# Designing an antibody Fv against molybdopterin synthase sulfur carrier subunit

The target is the bacterial molybdopterin synthase sulfur carrier subunit: MIKINIEAFAILRDFFGKEFLEYEVPEGTTAQELLKLIAESYPQSEQILNVTRVAHRDEYLSHDEVLIENGSYALIPPVSGG

The starting Fv, numbered sequentially along each chain, is: VH: DVQLQESGPSLVKPSQTLSLTCSVTGDSVSRNDWSWIRKFPGNRLEYMGFVDILGIPYYNPSLKSRISITRDTSKNQYYLDLNSVTTEDTATYYCANLEKGYWGQGTLVTVSA VL: DIVLTQSPATLSVTPGNSVSLSCRASQSVIIFLHWYQQKSHESPRLLIKYASTLMSGIPSRFSGSGSGTDFTLSINSVETEDFGMYFCQQSLDDHVTFGGGTKLEIK

A model of the two together, with the target as the first chain:
């Protein structure tokens, strides 16, 4: 298990009720798998998470990129142009 | 409170570049999407483009050959450059954060010889 | 481009009556559809975000509904201050677009 930090943007803050989340995920978890895990915790956000991009160190990740220990990940849904 | 204020010329000659600045107070330019929108005579709104949270610009395809949107996070400002203007670019120009509903007051730019 | 078609172009209403304004998207925008009011000489005012979320400070007579391609802004018991232009706007696509607007005017 690795620890990661999540920063929620836009409508996702409303669904989560907070801006920051902390997760423990299996080593080897991908960005796409992370979005699925979050959708299990917050089912009302699933439709939005399906169109949400994950960013790390100011770059958008592909869905198959593997998360790293203590990494900080931004969840960026479509906003005024996404 | 968040405030957006457009600044720049009110009159530009055809073929020149229209350059506008949006000054933002009360929020960070680096943590939001920031848009430029214009309103033509006749109440038509046209979305021109935005610069996203990561600083990547996205443009209306009809303007893509002559538009540039950039930001300066140290000044908390973002900018519009529209090249090769014609009288058809006469409009009221707004800077905005559309997701949060913040708009500048708008600035009328007239393109005339 | 995602085209937003608003209908009708002009809607005449007697104050006190209720109205519905339509916005149809050329492809699904899920819930990434927002409604604005613009009165003469003012900046647009965000009324509804994400199809149905009423913004703080907007009267409860305004409501939004729909998802996908068909969206409705409803005004229950129109008041004289409600007259003006109404625009829908989508934010799903990188190329954000506005509808052509509906003018709400006194009958």
């Amino acid at each position: 298990m690795i620890k990661i930090n999540i920063e929620a943007f836009a409508i996702l803050r409303d669904f989560f009720g907070k801006e920051f989340l902390e997760y423990e995920v299996p080593e080897g978890t991908t960005a796409q798998e992370l979005l699925k895990l979050i959708a299990e915790s917050y089912p009302q956000s699933e439709q939005i998470l399906n169109v949400t991009r994950v960013a790390h160190r100011d770059e958008y990740l592909s869905h198959d990129e593997v998360l790293i220990e203590n990494g900080s990940y931004a969840l960026i849904p479509p906003v005024s142009g996404g | 409170d968040v405030q957006l204020q457009e600044s720049g010329p009110s009159l530009v000659k055809p073929s020149q570049t229209l350059s506008l600045t949006c000054s933002v107070t009360g929020d960070s330019v680096s943590r939001n999407d920031w848009s430029w929108i214009r309103k033509f005579p006749g109440n038509r709104l046209e979305y021109m483009g935005f610069v996203d949270i990561l600083g990547i610009p996205y443009y209306n395809p009809s303007l893509k050959s002559r538009i540039s949107i950039t930001r300066d996070t140290s000044k908390n400002q973002y900018y519009l450059d529209l090249n090769s203007v014609t009288t058809e670019d006469t409009a009221t120009y707004y800077c905005a954060n559309l997701e949060k509903g913040y708009w500048g007051q708008g600035t009328l730019v007239t393109v005339s010889a | 481009d995602i085209v937003l078609t608003q209908s009708p172009a002009t809607l005449s209403v007697t104050p006190g009556n209720s109205v519905s304004l339509s916005c149809r998207a050329s492809q699904s925008v899920i819930i990434f559809l927002h409604w604005y009011q613009q009165k003469s000489h003012e900046s647009p005012r965000l009324l509804i975000k994400y199809a149905s979320t009423l913004m703080s400070g907007i009267p409860s007579r305004f409501s939004g509904s729909g998802s996908g391609t068909d969206f409705t802004l409803s005004i229950n018991s129109v008041e004289t201050e409600d007259f003006g232009m109404y625009f829908c706007q989508q934010s799903l696509d990188d190329h954000v677009t506005f509808g052509g607007g509906t003018k709400l005017e006194i009958k």

Every structure and binding effect described here is predicted by computation, not measured.

## Round 1

What follows from changing heavy I to V at position 53 and I to T at 56, with light L to F at 92 and D to E at 94?

The modelled interaction gets much weaker. In the parent sequence, these CDR-H2 isoleucines rest against target F9, I76 and Y60, while the CDR-L3 pair contributes little contact. Smaller side chains may cover that hydrophobic patch less well, but the variant cannot be placed reliably, so no single change can be blamed.

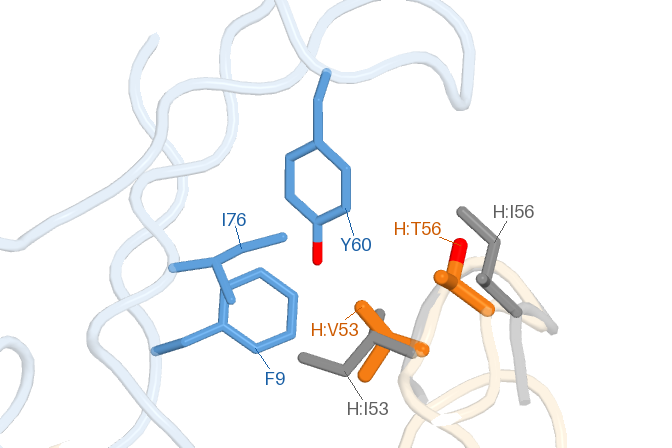
Heavy I to V at 53 and I to T at 56 near target F9, Y60 and I76, with old side chains gray, new ones orange and target residues blue. Only one of the repeated predictions is pictured each time, with dashes for its possible hydrogen bonds; only those that persist from model to model count as bonds in the text.

## Round 2

How does the Fv fare with heavy R to D at position 31, D to N at 52 and I to A at 53, plus light I to M at 31?

The set is predicted to be very harmful. Heavy R31 in CDR-H1 forms a salt bridge with target E7, which aspartate would probably repel. The other original residues hydrogen-bond to target Y60 (heavy D52) or touch target F9 and I76 (heavy I53) and I48 (light I31). The new arrangement is too uncertain to test this explanation.

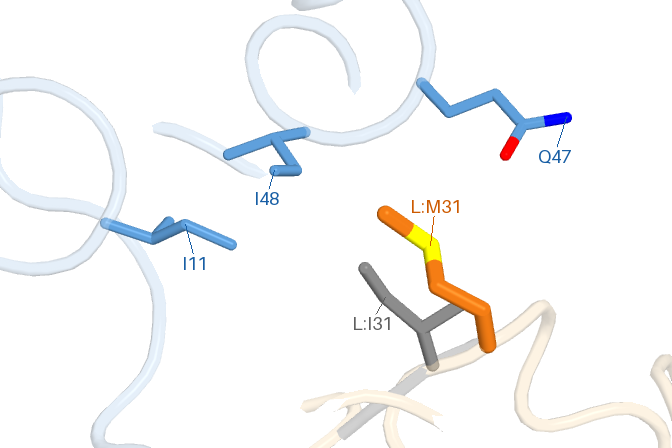
Light I to M at 31, with target I11, Q47 and I48.

## Round 3

What happens when heavy CDR-H2 takes D to L at position 52 and L to W at 54?

The modelled interaction weakens. Leucine cannot reproduce the hydrogen bond from heavy D52 to target Y60, and tryptophan may be too bulky where heavy L54 meets target D58, E59 and Y60. Both are inferences, since no dependable pose emerges.

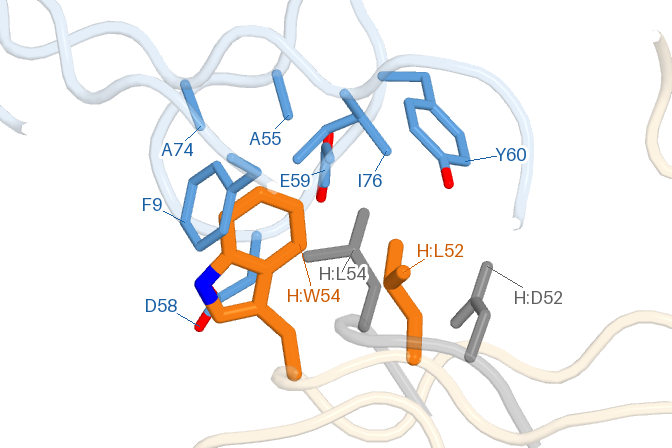
Heavy L to W at 54 and D to L at 52, with target F9, D58, E59, Y60 and I76.

## Round 4

What is the effect of heavy R to Q at position 31 alongside light Y to Q at 50?

The pair is predicted to be strongly deleterious, and the binding position becomes uncertain. Glutamine lacks both the charge that pairs heavy R31 with target E7 and the ring that light Y50, in CDR-L2, lays against target I11. Either loss could matter.

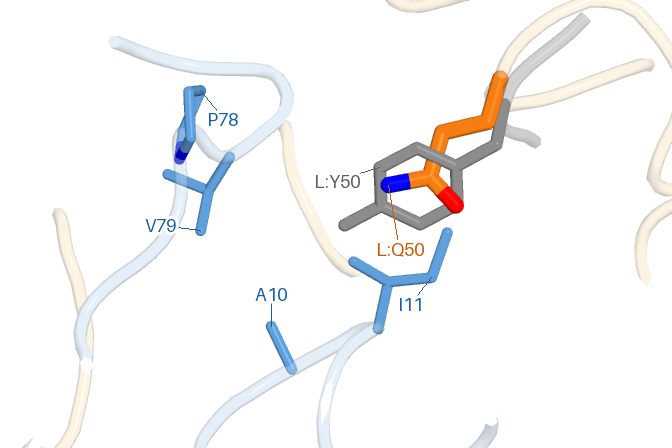
Light Y to Q at 50, with target A10, I11, P78 and V79.

## Round 5

How do light I to V at position 31 and S to E at 91 affect the complex?

The predicted interaction is far weaker, with no trustworthy pose. Valine shortens the CDR-L1 side chain reaching target I48. Light S91 in CDR-L3 touches target S80 and hydrogen-bonds to the V79 backbone, a close fit that may leave no room for a charged glutamate.

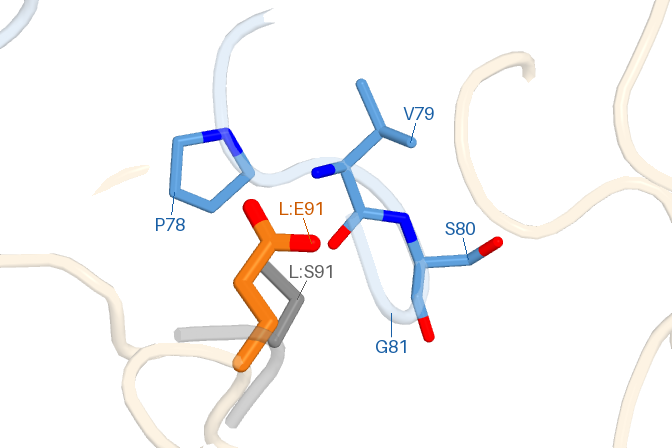
Light S to E at 91, laid onto the parent's pose, with target P78, V79, S80 and G81.

## Round 6

What comes of heavy L to I at position 98 with light V to A at 96?

These changes are predicted to be neutral, and the parent sequence stays. Heavy I98 in CDR-H3 keeps leucine's contact with target S80, while light A96 in CDR-L3 grazes target S80 and G81 as valine does. Heavy D33 gains a hydrogen bond to target S80, without evident benefit.

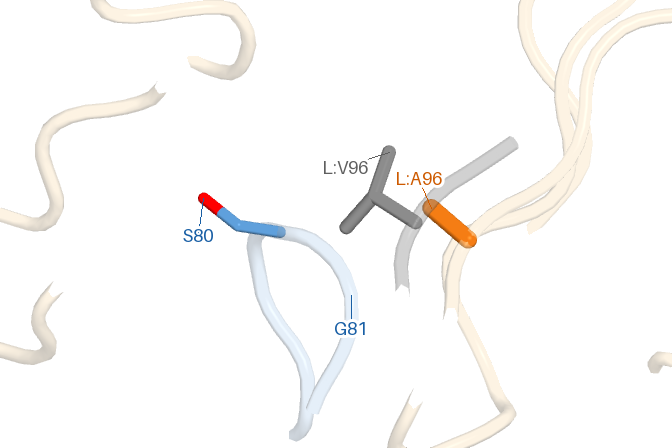
Light V to A at 96, with target S80 and G81.

## Round 7

What results from heavy D to N at position 52, I to V at 53 and L to I at 54, with light V to N at 96?

The modelled interaction gets much stronger, and this becomes the parent sequence. Heavy N52 keeps the hydrogen bond to target Y60, and heavy V53 still meets target F9 and I76. Heavy I54 trades target E59 for I76, while light N96 now brushes target V79. Elsewhere, heavy Y58 hydrogen-bonds to target Y60 and light D94 forms a salt bridge with target R53.

Removing a negative charge near target D58 and E59 may help. However, heavy N52 and V53 each appeared in an earlier, weaker variant, so the credit belongs to the combination.

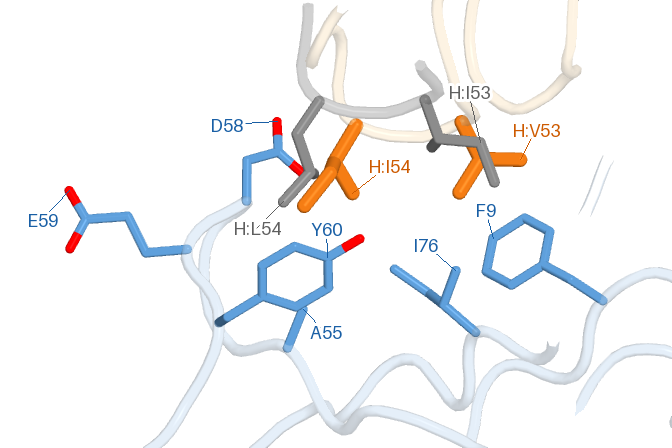
Heavy L to I at 54 and I to V at 53, with target F9, D58, E59, Y60 and I76.

## Round 8

What do heavy D to T at position 33 and light L to M at 92 do?

They are predicted to be harmless but bring no gain, so neither is kept. The CDR-H1 residue moves its contact from target V79 to S80. Light M92 lies against target V51 just as leucine does, suggesting that either flexible hydrophobic side chain fits.

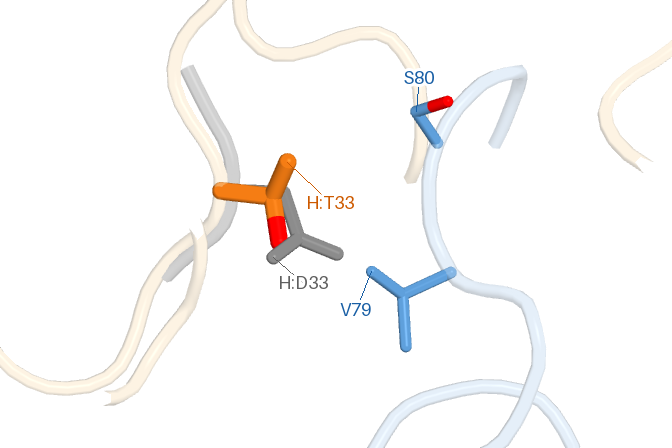
Heavy D to T at 33, with target V79 and S80.

## Round 9

How does the heavy chain respond to D to H at position 33, I to S at 54, L to T at 98 and E to Q at 99?

A large weakening is predicted, and the pose is unreliable. Serine gives up most of the surface that heavy I54 presents to target D58, Y60 and I76. The other changes disturb residues touching the target's tail at V79, G81 and G82, as well as A10. Their effects cannot be separated.

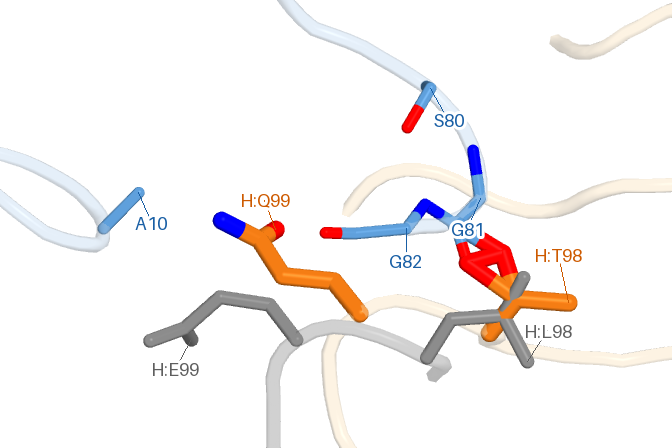
Heavy E to Q at 99 and L to T at 98, with target A10, S80, G81 and G82.

## Round 10

What happens with heavy V to W at position 53 and light I to V at 31?

Together they are predicted to be very harmful. Tryptophan keeps target I76, reaches A55 and D58 and hydrogen-bonds to Y60, but leaves F9. Its neighbours, heavy I54 and I56, lose target I76 and Y60 respectively, so the large ring may displace its own loop. Light V31 only skims target I48, which isoleucine contacts firmly.

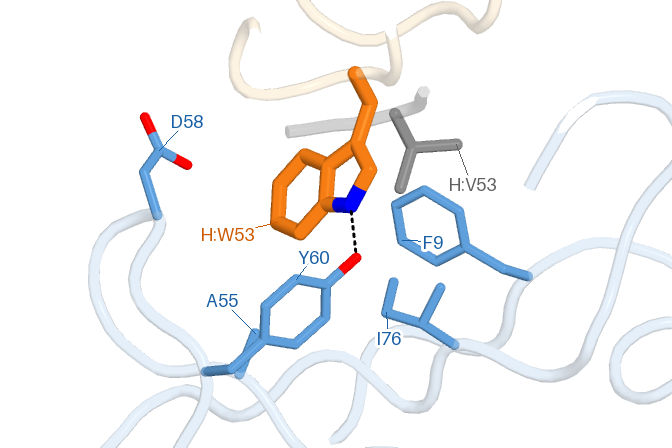
Heavy V to W at 53, with target F9, A55, D58, Y60 and I76.

## Round 11

What follows from heavy D to N at position 33 and P to I at 57?

The pair is predicted to be beneficial and is carried forward. The pose shifts, with heavy N33 lightly touching target V79 through G82 where aspartate rested on V79. Heavy F50 moves from target V79 to G81 and G82, and heavy framework Y47 reaches G81, although heavy V53 loses target I76.

A neutral amide may suit the target's acidic C-terminus, yet neutral threonine brought no gain in round 8. Heavy position 57 makes no steady contact, but replacing its proline could relax CDR-H2.

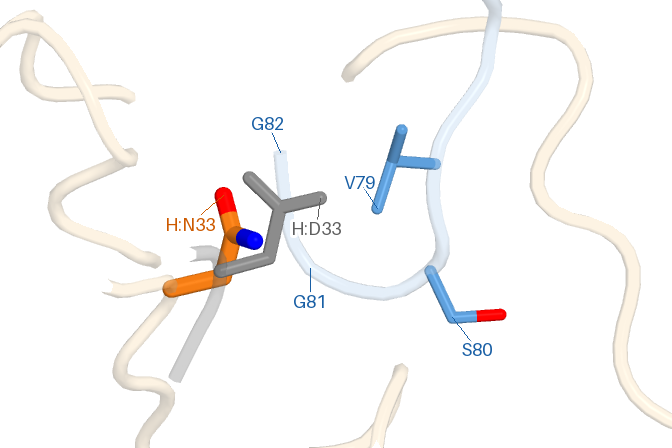
Heavy D to N at 33, with target V79, S80, G81 and G82.

## Round 12

What is the result of heavy N to Y at position 52, with light I to F at 30, Y to R at 50 and L to V at 92?

The modelled interaction becomes far weaker, with no clear placement. Heavy N52 hydrogen-bonds to both target Y60 and the G82 backbone, which a bulky tyrosine is unlikely to match. The light changes also alter the shape or charge of residues facing target Q47, V51 and I11, so the cause is unresolved.

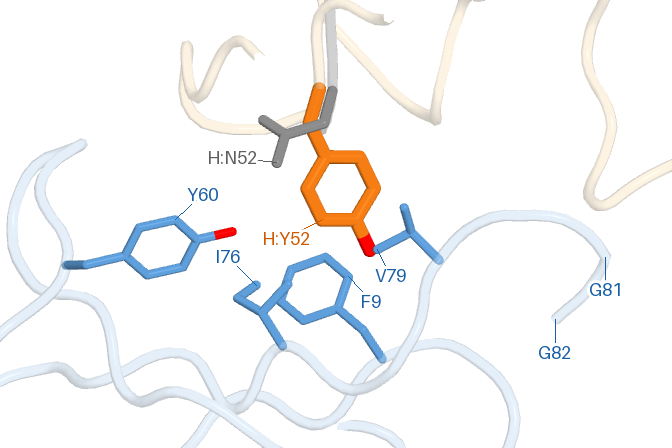
Heavy N to Y at 52, with target F9, Y60, I76, G81 and G82.

## Round 13

How do heavy N to F at position 52 and I to V at 54 perform?

The prediction is strongly deleterious. Phenylalanine reaches target F9 and I76 but loses the hydrogen bonds to Y60 and G82, while heavy V54 retains only target D58. Light Q89 loses its hydrogen bond to target S80. Heavy R31 gains a salt bridge with target E19 but nears the like-charged R13. The new contacts apparently cannot replace those lost.

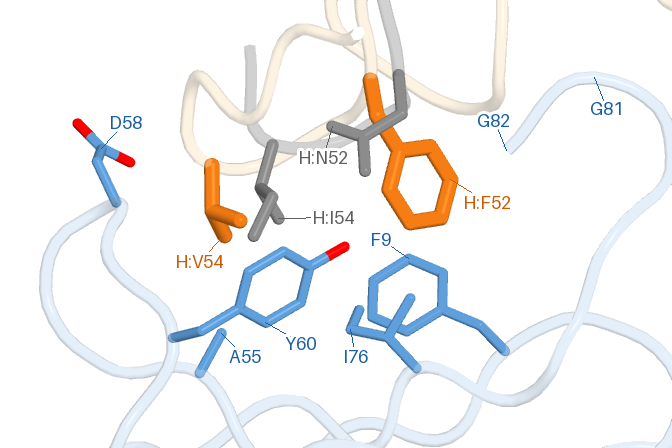
Heavy N to F at 52 and I to V at 54, with target F9, D58, Y60, I76 and G82.

## Round 14

What comes of heavy I to D at position 54 and light L to D at 92?

The modelled interaction weakens sharply, leaving no credible pose. Heavy I54 sits against target D58, Y60 and I76, and light L92 against target V51. Aspartate probably suits neither nonpolar contact, and target D58 could also repel it.

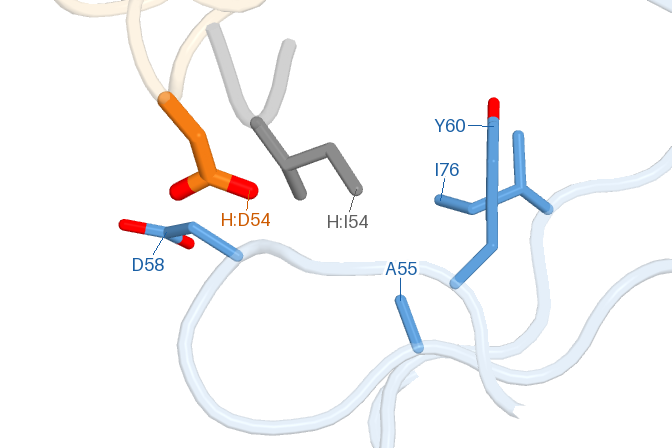
Heavy I to D at 54, laid onto the parent's pose, with target A55, D58, Y60 and I76.

## Round 15

What is the effect of heavy R to K at position 31 and E to T at 99, with light F to Y at 32 and D to G at 94?

The combination is predicted to be highly harmful, and its pose is uncertain. Glycine removes the salt bridge to target R53, and tyrosine adds a hydroxyl where light F32 meets nonpolar target I48, V51 and P78. Lysine keeps the charge facing target E7 with a different geometry, while threonine may not reach target V79. Any of these could contribute.

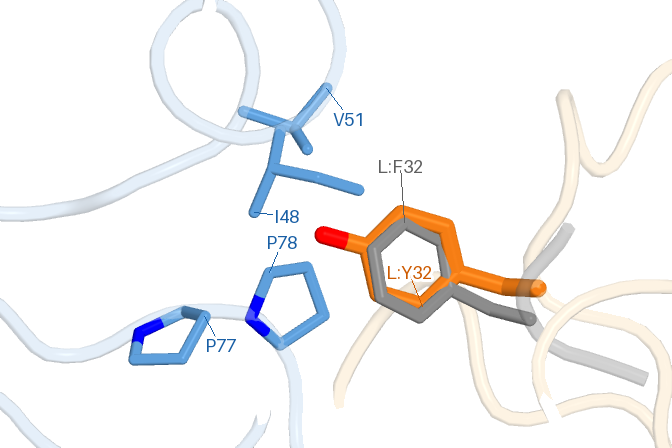
Light F to Y at 32, with target I48, V51, P77 and P78.

## Round 16

What happens with heavy L to M at position 98 and light H to L at 95?

The pair is predicted to be helpful and enters the parent sequence. Methionine keeps the contact with target S80, and heavy N33 now settles against target G82. Light position 95 in CDR-L3 has no steady contact before or after. The unbranched methionine may accommodate the tail better, but the contacts explain little of the gain.

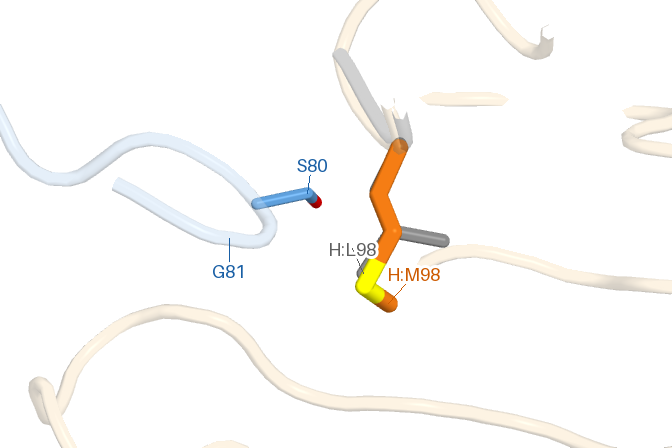
Heavy L to M at 98, with target S80 and G81.

## Round 17

How does the design fare with heavy W to I at position 34 and light S to G at 91?

The modelled interaction gets weaker. Heavy W34 in CDR-H1 just grazes target G81, and isoleucine makes no steady contact. Light G91 only brushes target S80, where serine sits firmly. Heavy N33, Y47 and N52 also lose close contacts with target G81 or G82, suggesting a looser site around the tail.

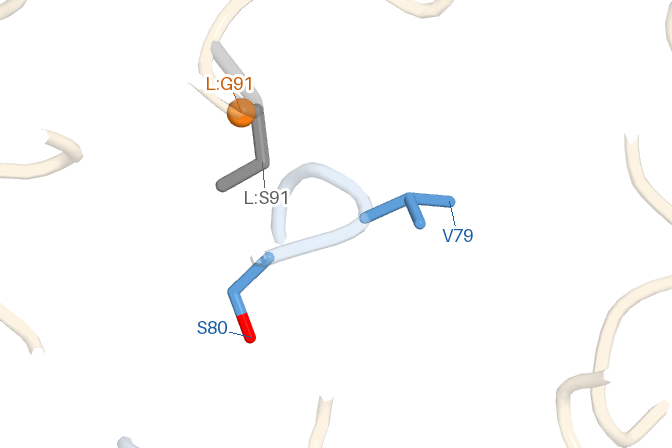
Light S to G at 91, with target V79 and S80.

## Round 18

What results from heavy M to Y at position 98 and light I to N at 31?

The changes are predicted to be strongly deleterious. Tyrosine contacts target V79 and G82 instead of S80, and heavy N33, Y47 and F50 lose contacts with the terminal glycines. Despite some new contacts nearby, the ring may push the tail out of place. Polar light N31 also largely gives up target I48.

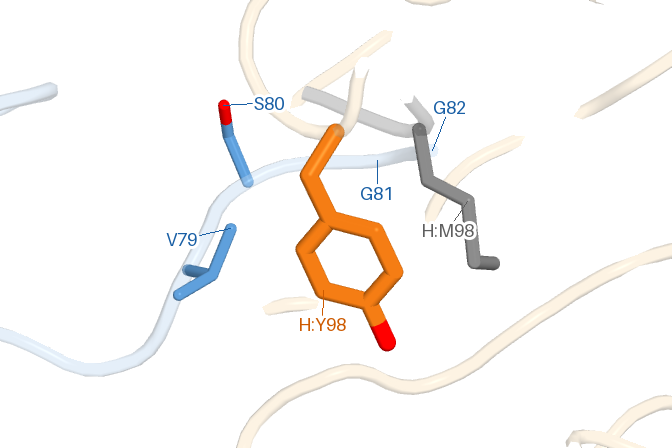
Heavy M to Y at 98, with target V79, S80, G81 and G82.

## The final design

The best design comes from round 16 and includes the changes of rounds 7 and 11. Its interface is confidently modelled, and its predicted interaction is far stronger than at the start: VH: DVQLQESGPSLVKPSQTLSLTCSVTGDSVSRNNWSWIRKFPGNRLEYMGFVNVIGIIYYNPSLKSRISITRDTSKNQYYLDLNSVTTEDTATYYCANMEKGYWGQGTLVTVSA VL: DIVLTQSPATLSVTPGNSVSLSCRASQSVIIFLHWYQQKSHESPRLLIKYASTLMSGIPSRFSGSGSGTDFTLSINSVETEDFGMYFCQQSLDDLNTFGGGTKLEIK

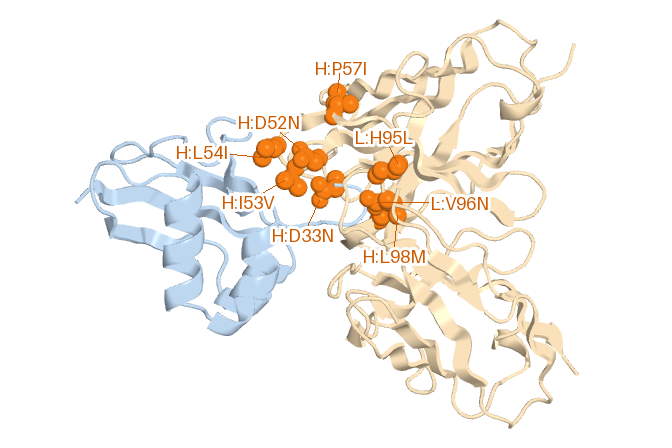
The final complex, with the target pale blue, the binder pale orange and side chains that differ from the start as orange spheres.

## What this target wants

The predictions favor a snug site for the target's tail, V79 to G82. Heavy N33, Y47, F50, M98 and E99 line it with light S91, while light H34, Q89 and N96 supply hydrogen bonds. Heavy position 98 appears to suit a medium-sized, nonaromatic hydrophobic residue.

At target F9, D58 and Y60, they favor a compact hydrogen-bonding residue at heavy 52 and aliphatic residues at heavy 53, 54 and 56. Target I11, I48, V51 and P78 suit the hydrophobic surface of light I30, I31, F32, Y50 and L92. Heavy R31 and light D94 provide complementary charges for target E7 and R53.

The predictions disfavor large rings at heavy 52 to 54 or 98, acids at heavy 54 or light 91 and 92, shorter side chains at light 31, and loss of either salt bridge. Because every round combines changes, these preferences remain inferences.